Q: The target is an anti-sigma factor antagonist from an unclassified Rhodococcus.

Target sequence: MTVSQRIASPHRWSTAATWSVCPAPSDVVVEQWFGAEFSALPIGSDVIQIRVRGEIDIRNAHALRDFAARHLETSRIVLDLSDVDFFGAAGLRVFEHLETRCEQGGYHWALVGSRPVHRLFRVLGATIPVVAHPSLDNALATLGLDRAS

Starting binder sequence: SSEELAEEVLSIMKEYKSEGKLSGDAIYEALKNPEVKEIFKEVIREFFPELIENPEDYSDEETVNVVKVLVEFKILERQ

Predicted complex (target, then binder):
């Protein structure tokens, strides 16, 4: 499930969900990594919700980084951590990576936080590099500011 | 001192890493020992009192989660 996935297994997951056109949930990409599930759900035409369930730690944070970054080049993303059960220090690398990509490429992302995410930053005495929104709706508002004006 | 206790706890978790068992599960198993759990609570109380908004009642889950973050951070910092 982890390192073995770096070996190109042709079409093991590349055939997922290309048959649907519009808002069908069948276009949702789902991956599972050591007690966590990542989902990419389209919201409208240019936003992807990256929903995370379970625990993010040193064994799977790299996979979340790659999963989220894969969509960043073609969409604005919301990294939705509202349903995580645990968010460890390894998750900081995800935030750092997304911020670096935004600075380099002009991409945009928003974060939905949760108690585990706030706990991480309190324990570390660190500042989250972006606003941790309390809900998906709040995060979406920041990505849609151009549309509202 | 509380600093020496914190370093000892991190040393224990580092030893678990060398056995390929360092994870949230490994931390959870270590905290089943009541003496280890009390050391972790003392470290949190001494060095991170601001993390516990109601310090009169630390749940086991809160203790595990704070320790998991600290141990994981120390592992990553040492890489």

A: All structures and outcomes here are computed predictions, not measurements.

Q: The binder's E72 rests against target D57, I58 and G88 and hydrogen-bonds to the backbone of I58, A89 and A90. Would ordering E72P give me a better binder?

A: No, a worse one is predicted, with no reliable placement on the target. Proline cannot make those side-chain hydrogen bonds and probably distorts the binder's fourth helix.

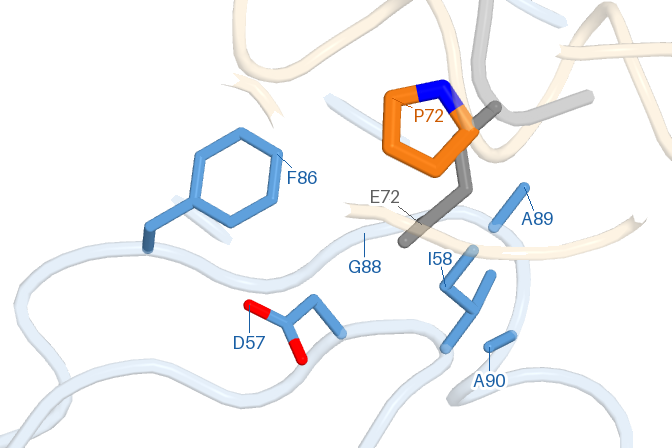
E72P overlaid on the earlier pose near target I58, A89 and A90, with the old side chain gray, the new one orange and target residues blue. Throughout, dashed lines are the polar contacts of just the one model drawn; the description keeps to bonds found in a majority of the models.

Q: On that helix, V66 sits against target V123. What's the binding outcome of V66S?

A: A large predicted improvement, so V66S enters the baseline. Serine only grazes target R119, R122 and V123, but the binder shifts and its E62 gains a salt bridge to R122. The smaller side chain may allow that repositioning.

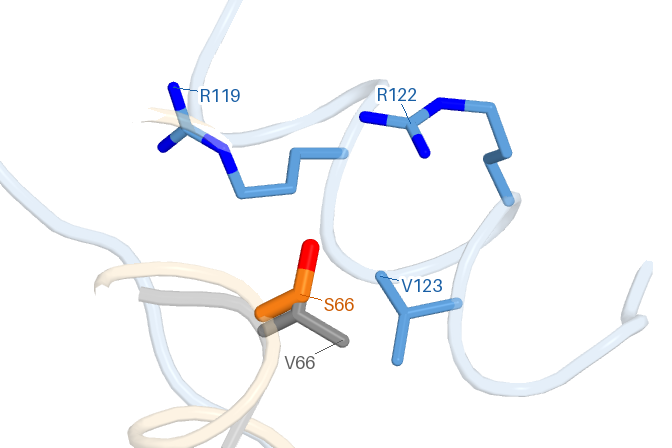
V66S beside target R119, R122 and V123.

Q: Binder E62 now forms salt bridges with target R115, R119 and R122. How would E62P change the interaction?

A: It would weaken it, in the prediction. The binder moves, and proline merely brushes R119. Losing the negative charge facing these arginines is the likely cost.

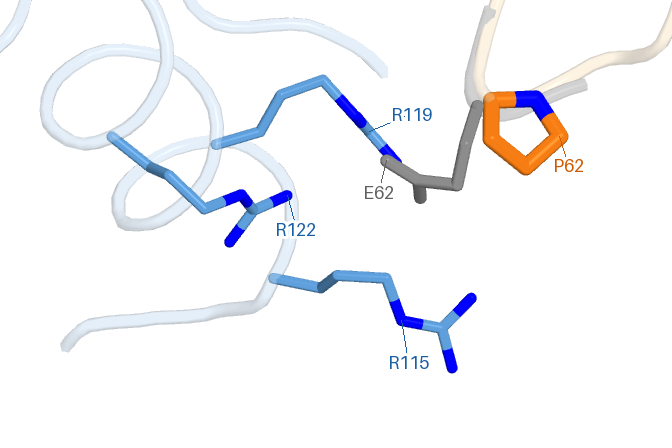
E62P beside target R115, R119 and R122.

Q: Binder E72 still hydrogen-bonds to the target backbone at I58 and A89. How does E72Q affect the thermodynamic favourability of binding?

A: It is predicted to go down. Glutamine stays against target D57 and I58 but loses the G88 contact and the hydrogen bonds. Though similar in size, its neutral amide is probably a poorer partner for backbone NH groups than a carboxylate.

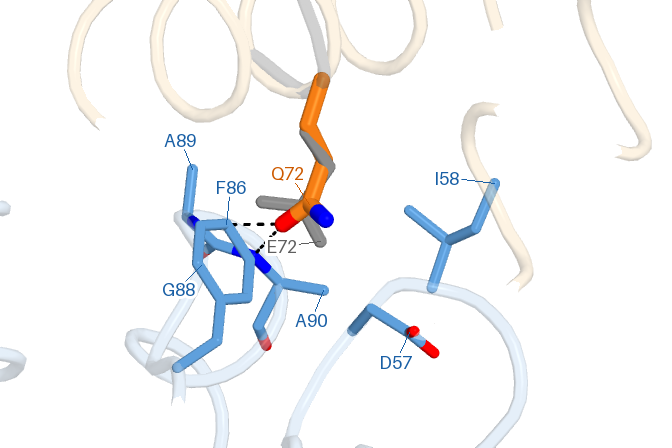
Target D57, I58, G88 and A89 around E72Q.

Q: Binder N65 leans on target R119. Suppose N65Y were present. Would this become a poorer binder?

A: Yes, a poorer one is expected. Tyrosine touches target F86 as well as R119, and binder S66 settles against V123, but the binder shifts. The bulky ring may force a less favourable fit despite the added contacts.

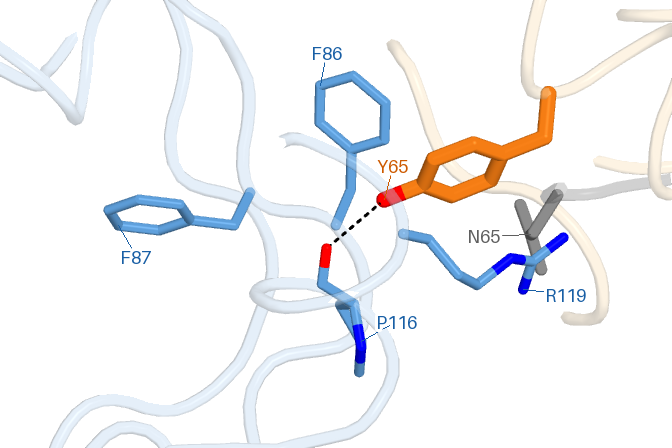
N65Y beside target F86 and R119.

Q: Would ordering E72N, at the glutamate that grips the target backbone at I58 and A89, give me a better binder?

A: No, the prediction is a much worse one, without a dependable binding arrangement. Asparagine is neutral and shorter, so it probably lacks both the charge and the reach.

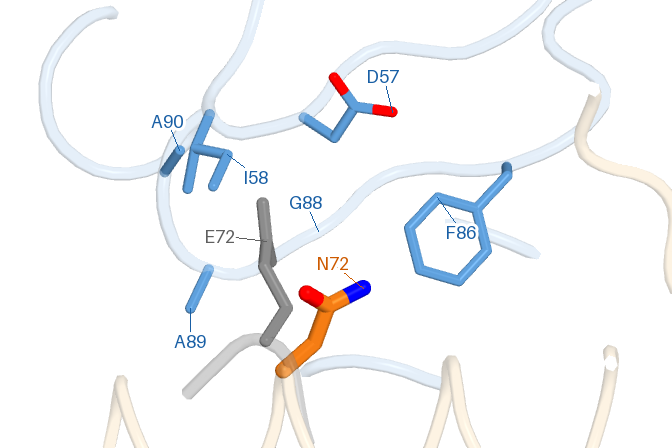
E72N overlaid on the earlier pose near target I58 and A89.

Q: What's the binding outcome of E62V, at the glutamate paired with target R115, R119 and R122?

A: A large predicted reduction, leaving the binder's position uncertain. Valine offers the arginines no charge, which likely removes an anchor.

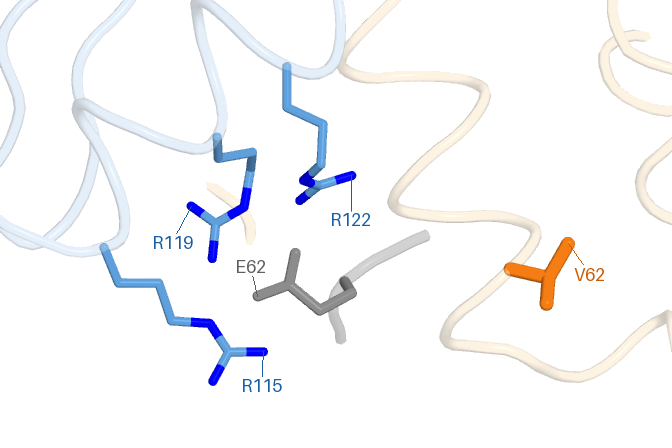
E62V overlaid on the earlier pose near target R115, R119 and R122.

Q: How would N65G, at the asparagine resting on target R119, change the interaction?

A: It is predicted to strengthen it, and N65G joins V66S in the baseline. Glycine hardly meets target F86 and R119, while binder E72 regains its hydrogen bond to the A90 backbone. Together with the tyrosine result, this suggests that less bulk here lets the helix seat better.

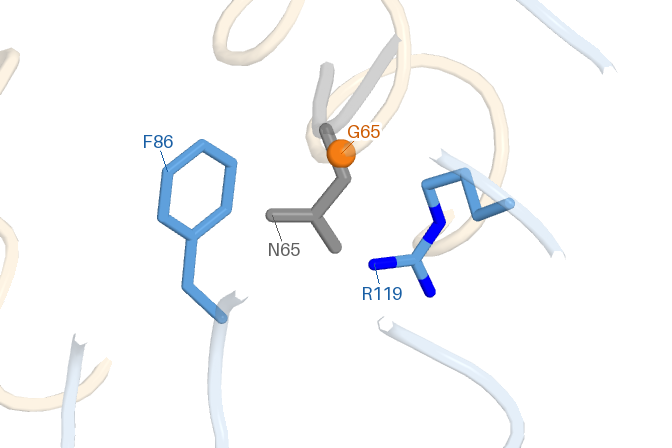
N65G beside target F86 and R119.

Q: Binder V69 nestles among target F86, L120, V123 and L124. How does V69F affect the favourability of binding?

A: It falls sharply in the prediction, and no convincing complex emerges. Phenylalanine is hydrophobic too, but probably too large for this pocket.

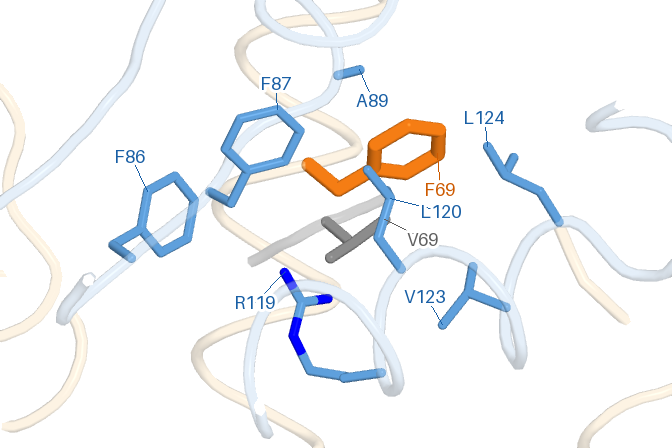
Target F86, L120, V123 and L124 around V69F.

Q: Binder S66 lightly touches target R119, R122 and V123. Suppose S66V were present. Would this become a poorer binder?

A: Yes, a far poorer one is predicted, with no trustworthy placement. The starting design did accommodate valine here, but with G65 now present, the helix may sit too close for it.

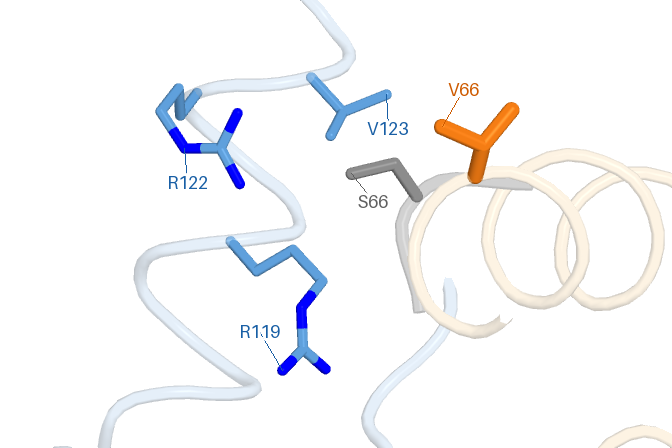
S66V overlaid on the earlier pose near target R119, R122 and V123.

Q: Would ordering S66L, at that same serine skimming target R119, R122 and V123, give me a better binder?

A: No, a much worse one is expected, again with an uncertain fit. Serine outperforms both valine and leucine, suggesting little room for hydrophobic bulk.

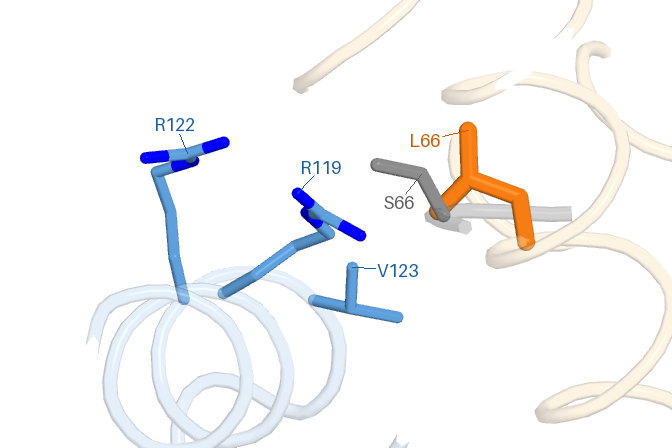
S66L beside target R119, R122 and V123.

Q: Binder L70 lies against target V123. What's the binding outcome of L70I?

A: A predicted reduction. Isoleucine makes only glancing contact with V123. It branches nearer the backbone than leucine, which probably spoils the packing.

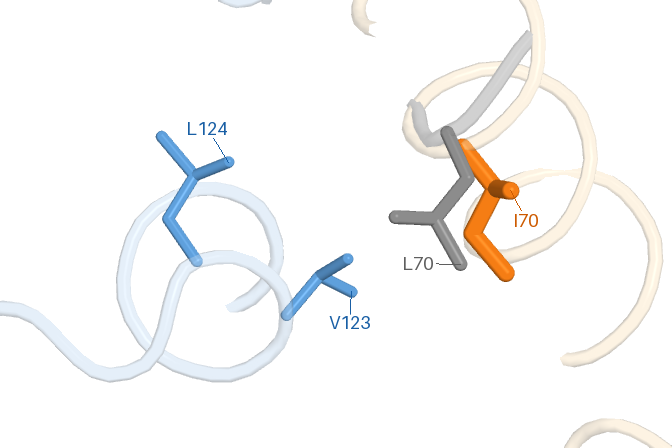
L70I beside target V123 and L124.

Q: Binder E62 presses against target R115 and pairs its charge with R115, R119 and R122. How would E62H change the interaction?

A: It would greatly weaken it, according to the prediction, which cannot place the binder reliably. Histidine is polar but mostly neutral, so polarity alone seems insufficient.

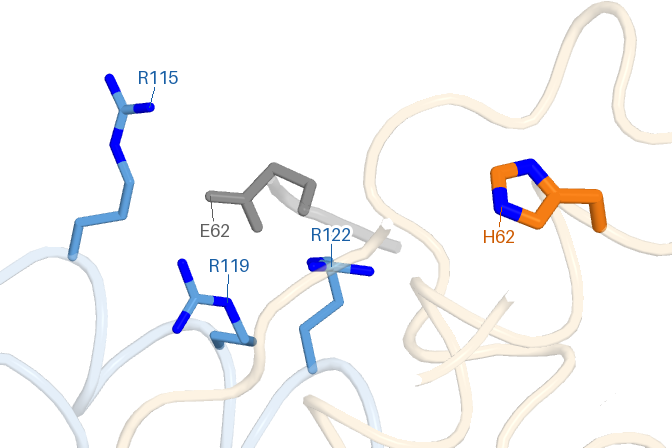
E62H overlaid on the earlier pose near target R115, R119 and R122.

Q: How does V69G, at the valine tucked among target F86, L120, V123 and L124, affect the favourability of binding?

A: The computed favourability drops steeply, and the binding arrangement becomes doubtful. Glycine presumably leaves the hydrophobic pocket empty and may loosen the helix.

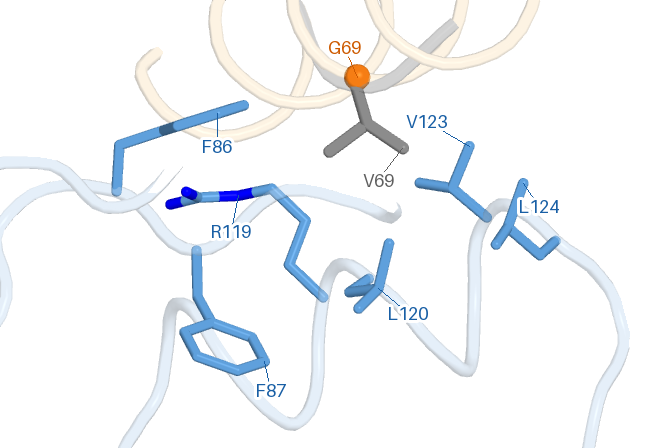
V69G overlaid on the earlier pose near target F86, L120, V123 and L124.

Q: Binder I75 just brushes target I58. Suppose I75L were present. Would this become a poorer binder?

A: No, it is predicted to be about as good, and the baseline keeps I75. Leucine lies more fully against I58, but that contact apparently adds little.

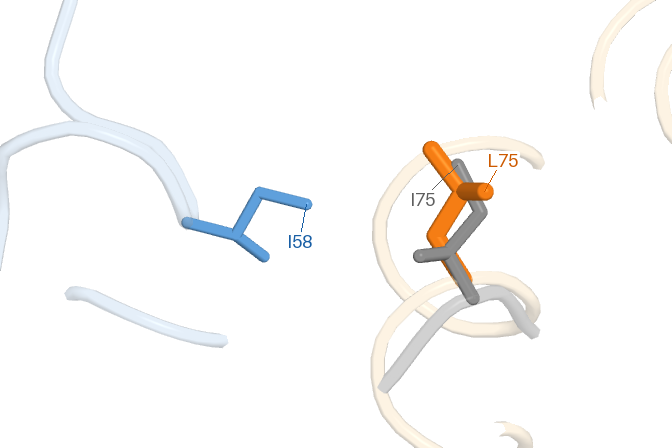
I75L beside target I58.

Q: Would ordering E62I, at the glutamate bridging target R115, R119 and R122, give me a better binder?

A: No, a far worse one is predicted, with no credible placement. Like proline, valine and histidine, isoleucine lacks the negative charge this site appears to need.

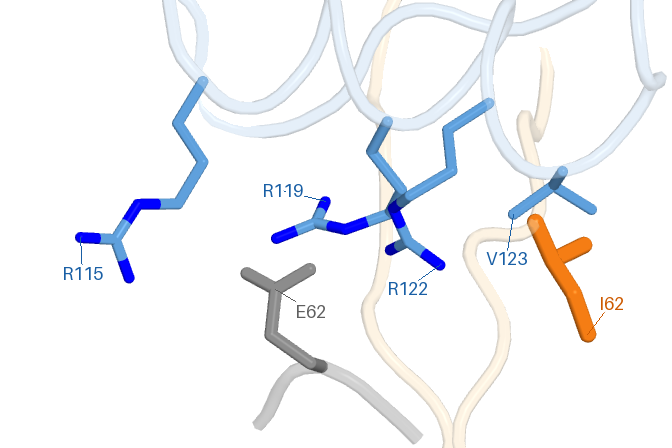
E62I overlaid on the earlier pose near target R115, R119 and R122.

Q: What's the binding outcome of V69W, at the valine surrounded by target F86, L120, V123 and L124?

A: A large predicted reduction, with the complex left uncertain. Tryptophan likely overfills the pocket. Both aromatic rings and glycine fare badly, pointing to a narrow size preference.

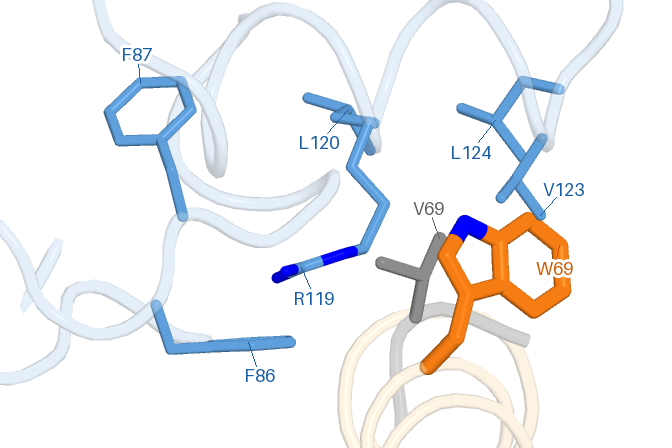
V69W overlaid on the earlier pose near target F86, L120, V123 and L124.

Q: Binder K68 forms a salt bridge with target E55 and lies against F86. How would K68L change the interaction?

A: It is expected to strengthen it, so K68L is carried forward. Leucine gives up the salt bridge but stays on F86. Binder L22 now also meets F86, and binder S23 hydrogen-bonds to E55, though V69 loses contact with target L124. A hydrophobic side chain may suit the F86 ring better while letting the binder's nearby loop approach.

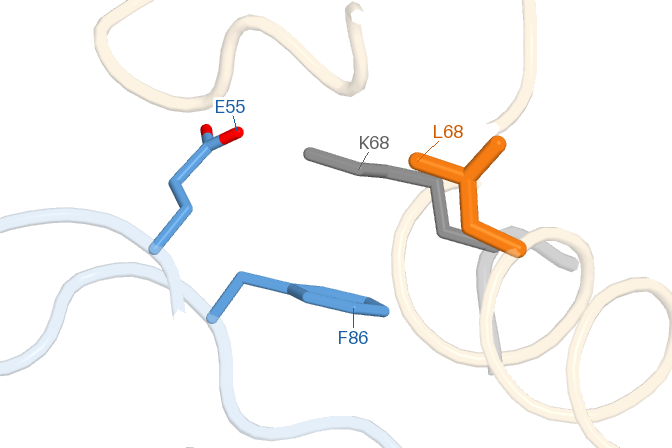
K68L beside target E55 and F86.

Q: Binder E61 scarcely reaches target R119. How does E61D affect the favourability of binding?

A: It goes up in the prediction, and E61D enters the baseline. Aspartate forms a salt bridge with R119, perhaps because the shorter side chain positions its charge better. Binder S23 switches from target E55 to the D85 backbone, binder D25's backbone hydrogen-bonds to E55, and E72 packs against target A89, while L22 leaves F86. These changes may contribute too.

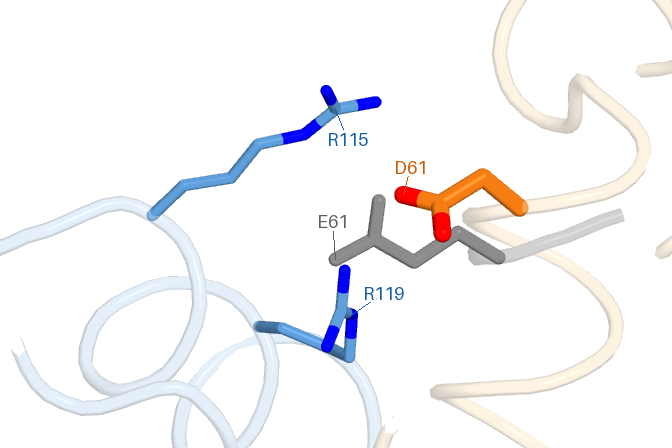
E61D beside target R115 and R119.

Q: Which design is best overall?

A: The one combining E61D, N65G, V66S and K68L. Its modelled interface is confident, and it is predicted to bind far better than the start.

Final binder sequence: SSEELAEEVLSIMKEYKSEGKLSGDAIYEALKNPEVKEIFKEVIREFFPELIENPEDYSDDETVGSVLVLVEFKILERQ

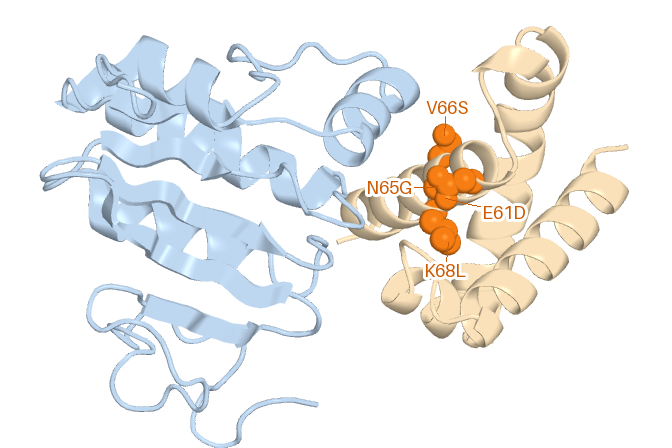
The final complex, with the target pale blue, the binder pale orange and the side chains that differ from the start as orange spheres.

Q: What does this target want from a binder?

A: The predictions favour a helix with acidic anchors on either side of a hydrophobic centre. Binder E62 and D61 face the target's arginine patch of R115, R119 and R122, while E72 hydrogen-bonds to the backbone of I58, A89 and A90.

Between them, binder position 69 favours valine against target F86, L120 and V123, with leucine at 68 on F86 and at 70 on V123. Positions 65 and 66 favour small residues, glycine and serine. Binder F73 and L76 extend the packing around target A89, and binder residues 23 to 27 add contacts around target E55, R59, D85 and F86, though none of these positions is varied.

The predictions disfavour losing the charge at 62 or 72, adding bulk at 65 or 66, placing glycine or a large aromatic ring at 69, and using isoleucine at 70.